Target: flavodoxin from *Inconstantimicrobium porci*, numbered from the first residue shown: MRCHMKKICIIYWSCGGAVETLAKEMKKTAESLGESVLMKNVQDAEMVDVSDAEVIVLGSPSMNDGMIEQYDMEPFVDNLKNLKNKDKQVILYGTCAFSEDDFLDVWEKRLTDYGFNVVGKIAIKDSGSEEEIRMCRNIIGENC
Starting binder, a nanobody, numbered sequentially along the chain rather than by an antibody scheme: EVQLVESGGGLVQAGGSLRLSCVASGIDLGNHILAWYRQPPGNERDWVATIKPTGTRTADSVKGRFTVSRDNAKNTLYLQMNSLEPEDTATYYCWDLYYDIWGQGTLVTVSS

Predicted starting complex, target first:
Amino acid sequence: MRCHMKKICIIYWSCGGAVETLAKEMKKTAESLGESVLMKNVQDAEMVDVSDAEVIVLGSPSMNDGMIEQYDMEPFVDNLKNLKNKDKQVILYGTCAFSEDDFLDVWEKRLTDYGFNVVGKIAIKDSGSEEEIRMCRNIIGENC
Amino acid sequence: EVQLVESGGGLVQAGGSLRLSCVASGIDLGNHILAWYRQPPGNERDWVATIKPTGTRTADSVKGRFTVSRDNAKNTLYLQMNSLEPEDTATYYCWDLYYDIWGQGTLVTVSS
């Protein structure tokens, strides 16, 4: 028996950089809109956190080889293929490692192949500029 | 300069109605996501209603009594408040999500 479900779950990997800053901004935005939000560093996240939510936000920097963070985020994302209820909206974001970095497109295809509905992607190219912050607010607002 | 200015507050008897306005200058509200909040005396600011291009949402405490709408020609957000109760007494604020800006507030007092 659950008293409260979190509508939005934000799970990210960061060492105090732009990925974490934007996670905090998206949490603030969703709460301002009256939504319940769970925000966790991926090291603290569990599959039940995703299972209990309707909107899933995943954030990672792109590594130099164009992959998501490999020690914590990668195993978490791999385990999402086993989730039973995939009727969820997914938003992907993260910092690009280089010009033309398409890691979010690769990540989107992977999650789509798992059965998720990816509704948004935000590529951070300017270390969380004001415009990038506004884009994150808007995508959260549109999908709450 | 970007500003939001609320108006339409005042004293009203329980069961009455008010319409609040939020006029924007320096921005085009267009398709922005906009919201109304209220701050009861001595309490935290609470979400009341949101309007998006795709529709509206309203807090359970005011559902069926309050309606949010917009008039893009007047660059104005509205909150229609019906069947007012003393618990609705608060300063009401509008908020633009995209710019993360607030108006100054307009006081609504509902007497029994």
């Amino acid at each position: 028996m659950r008293c409260h479900m979190k509508k939005i779950c934000i799970i990210y990997w960061s060492c105090g950089g732009a990925v974490e800053t934007l996670a905090k901004e998206m949490k603030k935005t969703a709460e301002s809109l009256g939504e319940s939000v769970l925000m966790k560093n991926v090291q603290d996240a569990e599959m039940v956190d995703v299972s209990d939510a309707e909107v899933i936000v995943l954030g990672s920097p792109s590594m130099n080889d164009g992959m998501i963070e490999q020690y914590d985020m990668e195993p978490f994302v791999d385990n999402l293929k086993n989730l039973k209820n995939k009727d969820k909206q997914v938003i992907l974001y993260g910092t690009c490692a280089f010009s033309e970095d398409d890691f979010l497109d690769v990540w989107e295809k992977r999650l789509t192949d798992y059965g998720f509905n990816v509704v948004g992607k935000i590529a951070i190219k300017d270390s969380g500029s004001e415009e990038e912050i506004r884009m994150c607010r808007n995508i959260i607002g549109e999908n709450c | 300069e970007v500003q939001l200015v609320e108006s339409g507050g005042g004293l009203v008897q329980a069961g009455g109605s008010l319409r609040l306005s939020c006029v924007a200058s320096g921005i085009d509200l267009g398709n922005h996501i906009l919201a109304w909040y209220r701050q009861p005396p001595g309490n935290e600011r609470d979400w009341v209603a949101t309007i998006k291009p795709t529709g509206t949402r309203t807090a359970d405490s005011v559902k069926g009594r309050f309606t949010v709408s917009r008039d893009n020609a007047k660059n104005t957000l509205y909150l229609q408040m019906n069947s007012l109760e003393p618990e609705d007494t608060a300063t009401y604020y509008c908020w633009d999500l995209y710019y993360d800006i607030w108006g100054q507030g307009t006081l609504v007092t509902v007497s029994s």

The structures and the effects on binding described here were all judged in silico by a model; nothing was measured.

Variant 1 was made on the starting design, the first incumbent. If I33T and W95T were made together, binding of this binder to the target would probably be badly compromised compared with that incumbent. Ile33, in CDR1, had packed against the target's Gly141 and Glu142. Trp95, in CDR3, had packed on the target's Ser32 and Leu33. With threonine at both positions, the model no longer settled on a reliable placement, so there were no new contacts to read. A likely reason is that two greasy side chains gave way to smaller, more polar ones. Neither mutation could be blamed alone, and the incumbent stayed.

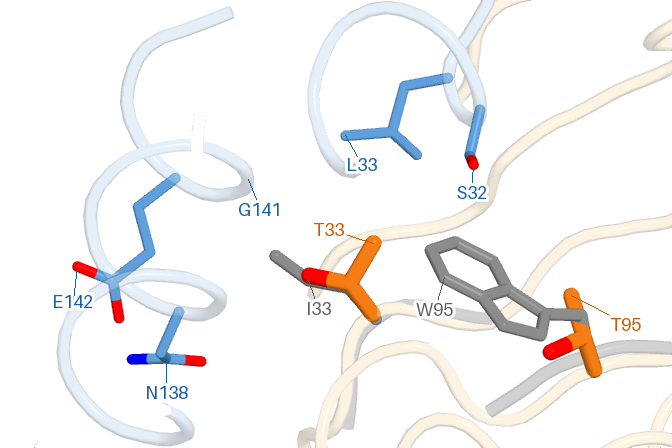
I33T and W95T, with old side chains in gray, new ones in orange and target residues, including Ser32, Leu33, Gly141 and Glu142, in blue, laid onto the earlier design's pose. In every panel, a dashed line is a polar contact in that particular model; a bond that most other predictions lack is treated as absent in the text.

Variant 2 looked at R57S with L97R. Predicted call: binding strongly reduced relative to the incumbent. The side chain of Arg57, in CDR2, had hydrogen-bonded to the backbone of the target's Leu33 and formed a salt bridge with its Glu35. Leu97, in CDR3, had packed on Thr29, Leu33 and Arg137. The variant gave no trustworthy pose. Ser57 could not supply the positive charge that had paired with Glu35, and Arg97 brought a positive charge to a site beside the target's own Arg137, so both changes may have hurt. Their shares could not be separated. The incumbent stayed.

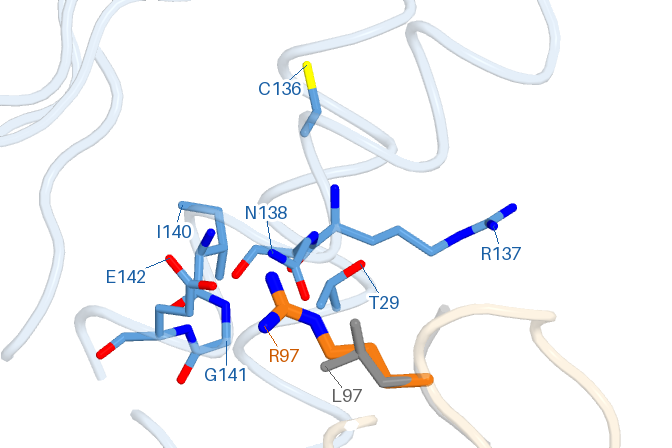
L97R laid onto the earlier design's pose, with target residues including Thr29, Arg137, Asn138 and Gly141.

Variant 3 combined T50D and L97M, and these are the mutations whose consequences for binding are reported here: predicted binding worsened plainly against the incumbent, though the binder still found a pose. Thr50, in CDR2, had packed on the target's Leu33, whereas Asp50 made only marginal contact with it. Met97 kept Thr29 and Arg137, picked up Asn138 and Gly141, and lost Leu33. Elsewhere, the binder's Arg57 came near the target's Arg2, a pairing of like charges. One plausible reason for the decline is that a charged aspartate suits greasy Leu33 poorly. The incumbent stayed.

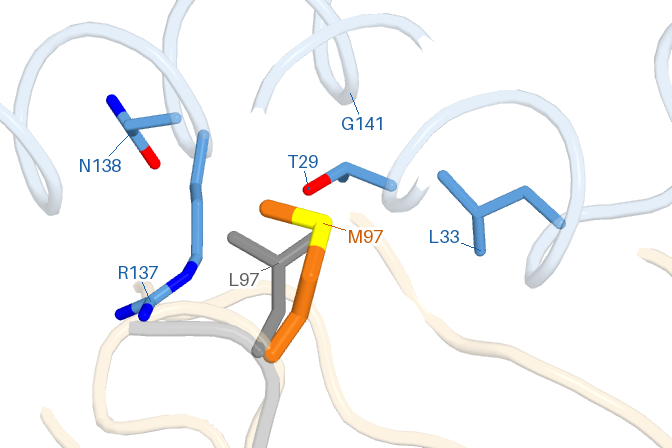
L97M, with the target's Thr29, Leu33, Arg137, Asn138 and Gly141.

Variant 4 carried K52R and L97I, which together probably impaired binding badly compared with the incumbent. The side chain of Lys52, in CDR2, had hydrogen-bonded to the backbone of the target's Gly141 and Cys144, while Leu97 had packed on Thr29, Leu33 and Arg137. Both replacements looked conservative: arginine kept the positive charge, and isoleucine kept the greasy character and the size. Even so, the model could not place the binder with confidence. The contacts did not say why, nor which mutation mattered more. The incumbent stayed.

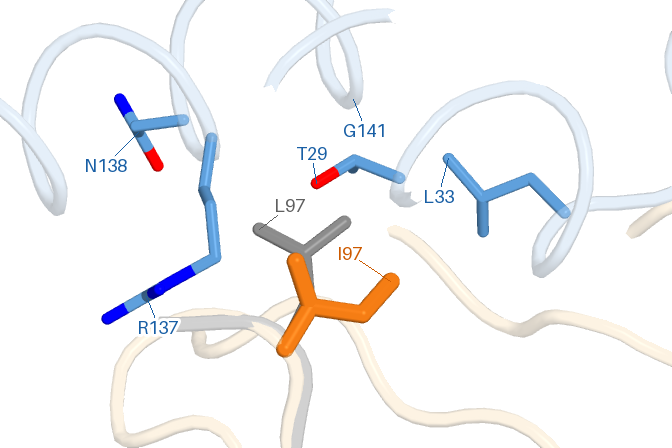
L97I, with the target's Thr29, Leu33, Arg137, Asn138 and Gly141.

Variant 5 paired two neighbors in CDR3. If L97Q and Y98Q were made, binding would probably be severely compromised relative to the incumbent. Tyr98 had been among the busiest residues at the interface: it hydrogen-bonded to the target's Glu131, packed on Arg134 and Asn138, and used its own backbone to hydrogen-bond to Arg137. Leu97 had supplied greasy packing next door. With two glutamines the predicted pose became unreliable. The likely cost was the loss of an aromatic ring and a greasy side chain, both replaced by polar amides. The incumbent stayed.

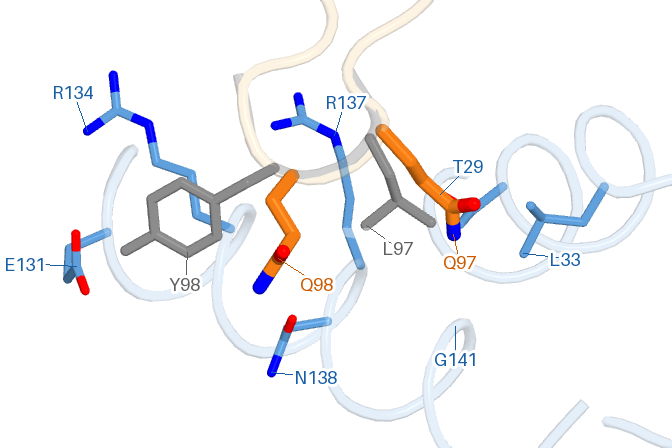
L97Q and Y98Q laid onto the earlier design's pose, with target residues including Leu33, Glu131, Arg134, Arg137 and Asn138.

Variant 6 looked at L97A with D100Y. Predicted call: a large reduction in binding against the incumbent. Asp100, toward the end of CDR3, had formed salt bridges with the target's Lys28 and Arg137, although it also sat near Glu25, a like charge. Leu97 had made its usual packing contacts. No dependable pose emerged for the variant. Tyrosine cannot replace aspartate's negative charge, so the lost salt bridges are a reasonable suspect, but alanine had also trimmed away most of the side chain at 97. The incumbent stayed.

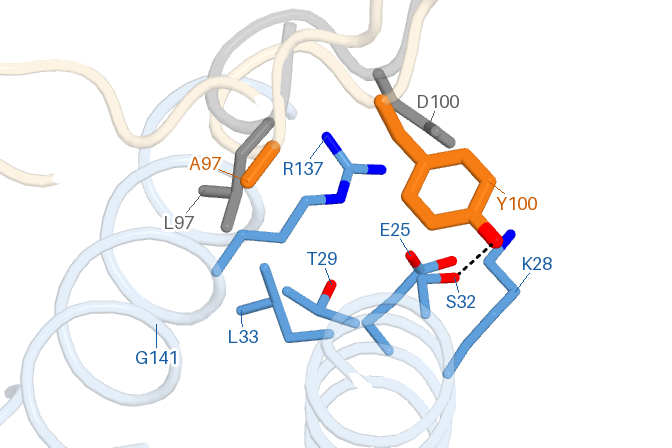
D100Y and L97A, with target residues including Glu25, Lys28, Leu33 and Arg137.

Variant 7 joined I33L in CDR1 to Y99R in CDR3, and it is this pair whose consequences for binding are reported here: predicted binding worsened greatly relative to the incumbent. The binder's Ile33 had packed on the target's Gly141 and Glu142, and its Tyr99 on the target's Arg134. After the mutations, the model offered no placement worth trusting. I33L changed only the shape of a greasy side chain, while Y99R set a positive charge where the neighbor was already Arg134. Charge repulsion there is a fair inference, but the pair was never split. The incumbent stayed.

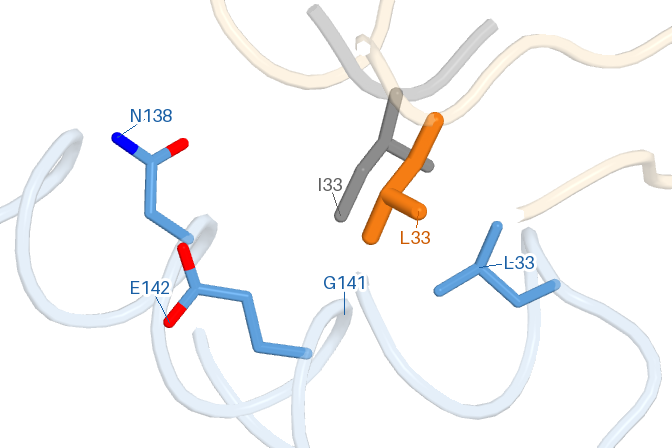
I33L, with the target's Leu33, Asn138, Gly141 and Glu142.

Variant 8 placed L97Y beside Y99N, and the two together probably impaired binding badly compared with the incumbent. Leu97 had packed on the target's Thr29, Leu33 and Arg137, and Tyr99 on its Arg134. The pose again became uncertain. Asparagine lacks the aromatic ring that had packed on Arg134, and tyrosine is much bulkier than leucine, so lost packing at 99 and poor fit at 97 were both possible reasons. The incumbent stayed.

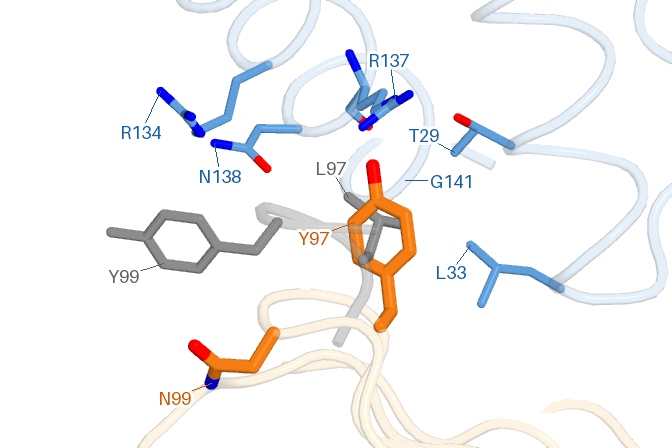
L97Y and Y99N, with target residues including Thr29, Leu33, Arg134 and Arg137.

Variant 9 returned to positions 97 and 98. If L97G and Y98W were made, binding would probably be heavily compromised relative to the incumbent. Tyr98 had combined a hydrogen bond to the target's Glu131 with packing on Arg134 and Asn138, plus its backbone bond to Arg137. Trp98 stayed aromatic but was larger and had no hydroxyl group, while Gly97 had no side chain left to pack on Thr29, Leu33 or Arg137. The model did not recover a confident interface. The missing side chain at 97 probably contributed, though the tryptophan could not be cleared. The incumbent stayed.

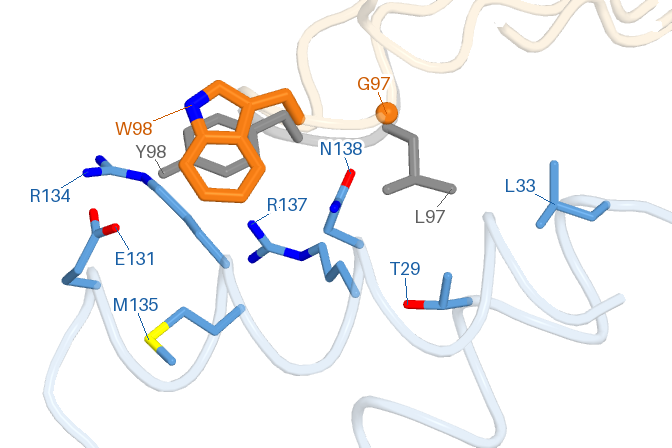
Y98W and L97G laid onto the earlier design's pose, with target residues including Thr29, Leu33, Glu131, Arg134 and Arg137.

Variant 10 looked at T54S with T58Y, both in CDR2. Predicted call: essentially no change in binding against the incumbent. Neither threonine had made steady contact with the target, and neither Ser54 nor Tyr58 made any. T54S removed only a methyl group, whereas T58Y added a large aromatic ring, yet the ring found nothing on the target to pack against. The flat result fits positions that lie outside the working interface. With nothing gained, the incumbent stayed.

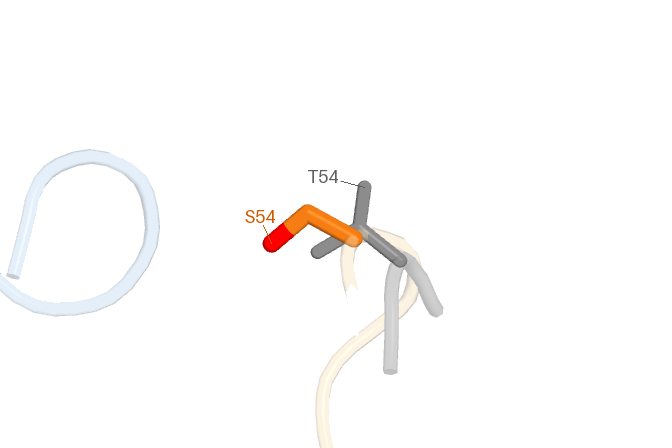
T54S, with no target residue close enough to be drawn.

Variant 11 combined R57N and L97E, the mutations whose consequences for binding are reported here: predicted binding worsened greatly relative to the incumbent. Arg57 had held the backbone of the target's Leu33 and paired with Glu35, and Leu97 had packed on Thr29, Leu33 and Arg137. The variant had no reliable pose. Asn57 is uncharged and could not keep the salt bridge, which may explain part of the loss. Glu97 might have been expected to suit Arg137, but any such attraction did not rescue the pair. The incumbent stayed.

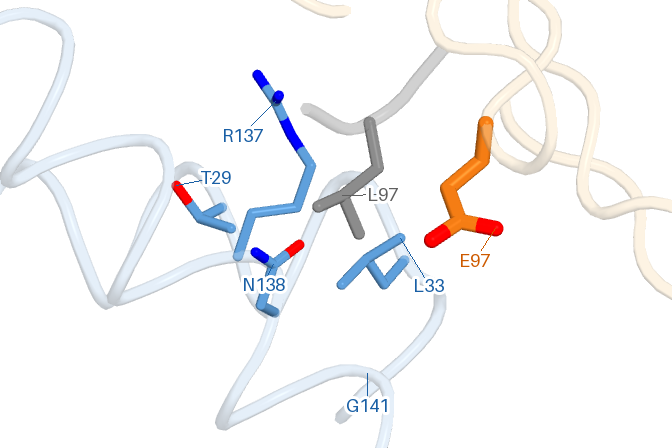
L97E, with the target's Thr29, Leu33, Arg137, Asn138 and Gly141.

Variant 12 carried L34M in CDR1 and L97V in CDR3. Together they were predicted to strengthen binding, by a plain margin over the incumbent. Position 34 made no steady target contact before or after. Val97 kept its packing on Leu33 and Arg137 but gave up Thr29. Elsewhere, the binder's Lys52 exchanged its hydrogen bond to the backbone of Gly141 for one to the backbone of Glu142, and also packed on that residue. Lysine and glutamate carry opposite charges, so this shift may have helped, but the contacts did not show which mutation earned the predicted gain. Both were carried forward in the new incumbent.

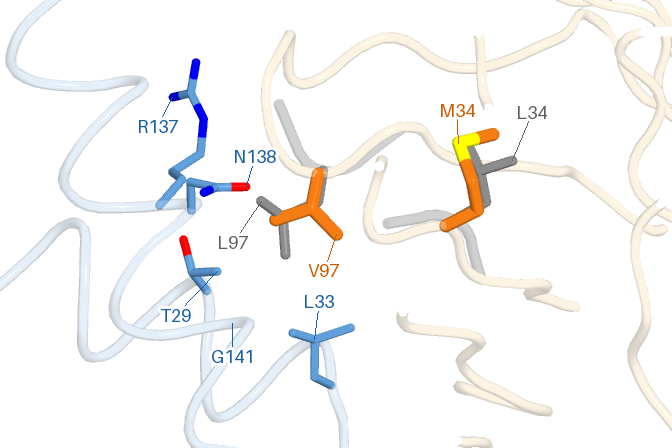
L97V and L34M, with the target's Thr29, Leu33, Arg137, Asn138 and Gly141.

Variant 13 was built on that new incumbent. If I33K and W95F were made, binding would probably be badly compromised relative to it. Ile33 had packed on the target's Gly141 and Glu142, and Trp95 on Ser32 and Leu33. The model lost its confident pose. W95F kept an aromatic ring, while I33K put a charged side chain where a greasy one had packed, which made lysine the more obvious suspect. On this evidence alone, that remained a guess. The incumbent stayed.

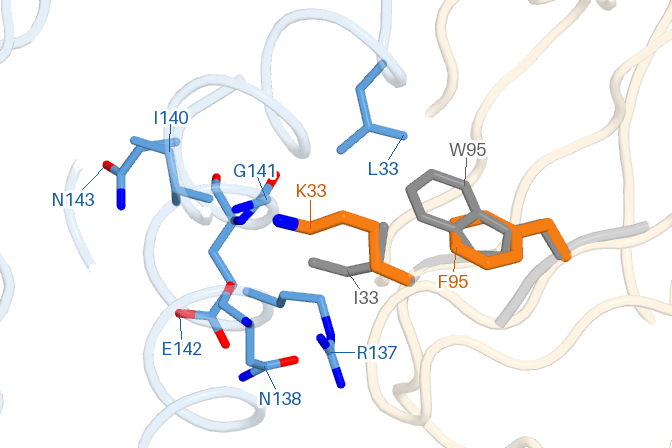
I33K and W95F laid onto the earlier design's pose, with target residues including Leu33, Asn138, Gly141 and Glu142.

Variant 14 looked at H32E, in CDR1, with W95F again, on the same incumbent. Predicted call: binding plainly enhanced. Position 32 made no steady target contact as histidine or as glutamate. Phe95 lost the packing that Trp95 had made on Ser32 and Leu33, and Thr50 also let go of Leu33. Contacts were lost, then, while the prediction rose, and the contacts do not explain it. The result did suggest that W95F could be tolerated, at least alongside H32E, which strengthened the suspicion about I33K in the previous variant. Both mutations were carried forward.

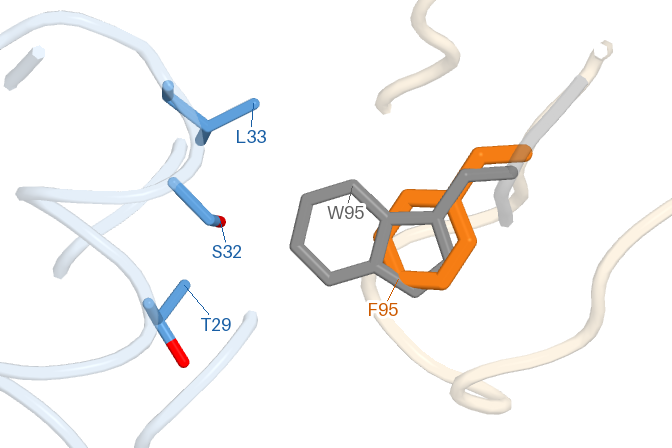
W95F, with the target's Thr29, Ser32 and Leu33.

Variant 15 paired I33V with T56S on the updated incumbent, and its consequences for binding are reported here: predicted binding worsened greatly. Ile33 now packed on the target's Asn138, Gly141 and Glu142. Thr56, in CDR2, had no steady target contact. The variant gave no pose to rely on. Valine is greasy but one methylene group smaller than isoleucine, so reduced packing at 33 is the likelier explanation, though T56S was not tested separately. The incumbent stayed.

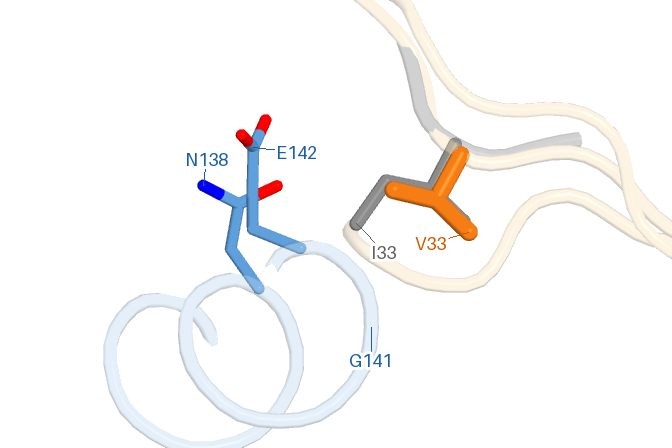
I33V, with the target's Asn138, Gly141 and Glu142.

The overall best was therefore the incumbent from variant 14, which carried H32E, L34M, W95F and L97V. It was predicted to bind far better than the starting design, with moderate confidence in its modelled interface.
Best design: EVQLVESGGGLVQAGGSLRLSCVASGIDLGNEIMAWYRQPPGNERDWVATIKPTGTRTADSVKGRFTVSRDNAKNTLYLQMNSLEPEDTATYYCFDVYYDIWGQGTLVTVSS

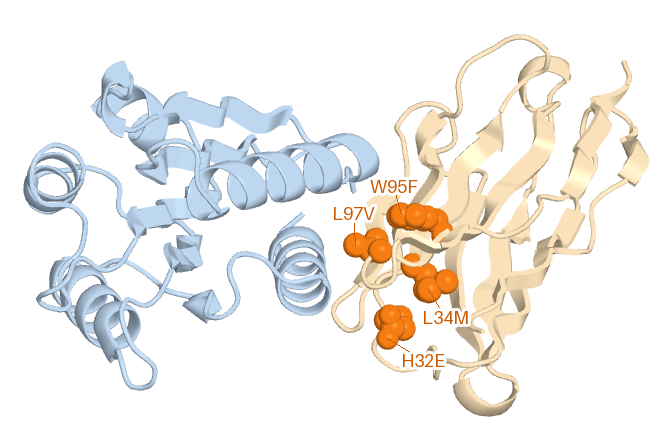
The whole final complex, with the target in pale blue, the binder in pale orange and the side chains that differ from the start as orange spheres.

What did this target want from a binder, as far as the predictions go? They favored isoleucine at 33, packed against Asn138, Gly141 and Glu142: threonine, leucine, lysine and valine all came with large predicted losses, though always beside a second mutation. At 97 they favored a mid-sized greasy residue touching Leu33 and Arg137. Valine was part of the best-predicted design, while charged, polar, very small and bulky replacements all sat in losing pairs. Methionine and isoleucine did too, but alongside T50D and K52R, so neither was ruled out on its own.

The predictions also favored keeping Tyr98 and Tyr99 as aromatic partners for Arg134, Asp100 as the negative partner of Arg137, and Arg57 as the positive partner of Glu35. Lys52 was best left as lysine, reaching the backbone near the end of the target chain. These five were changed only in losing pairs, so the support is consistent but not isolated. Position 95 was more forgiving: phenylalanine was accepted in the best design, even without steady contact.

The things to avoid, on the same predictions and with the same doubt about paired mutations, were a positive charge facing Arg134 or Arg137, the loss of a charge that already has its partner, and aspartate at 50 beside Leu33. Mutations at 54 and 58, away from the contacts, changed little. H32E and L34M also lay off the interface yet came with predicted gains, a reminder that a contact list does not explain every prediction.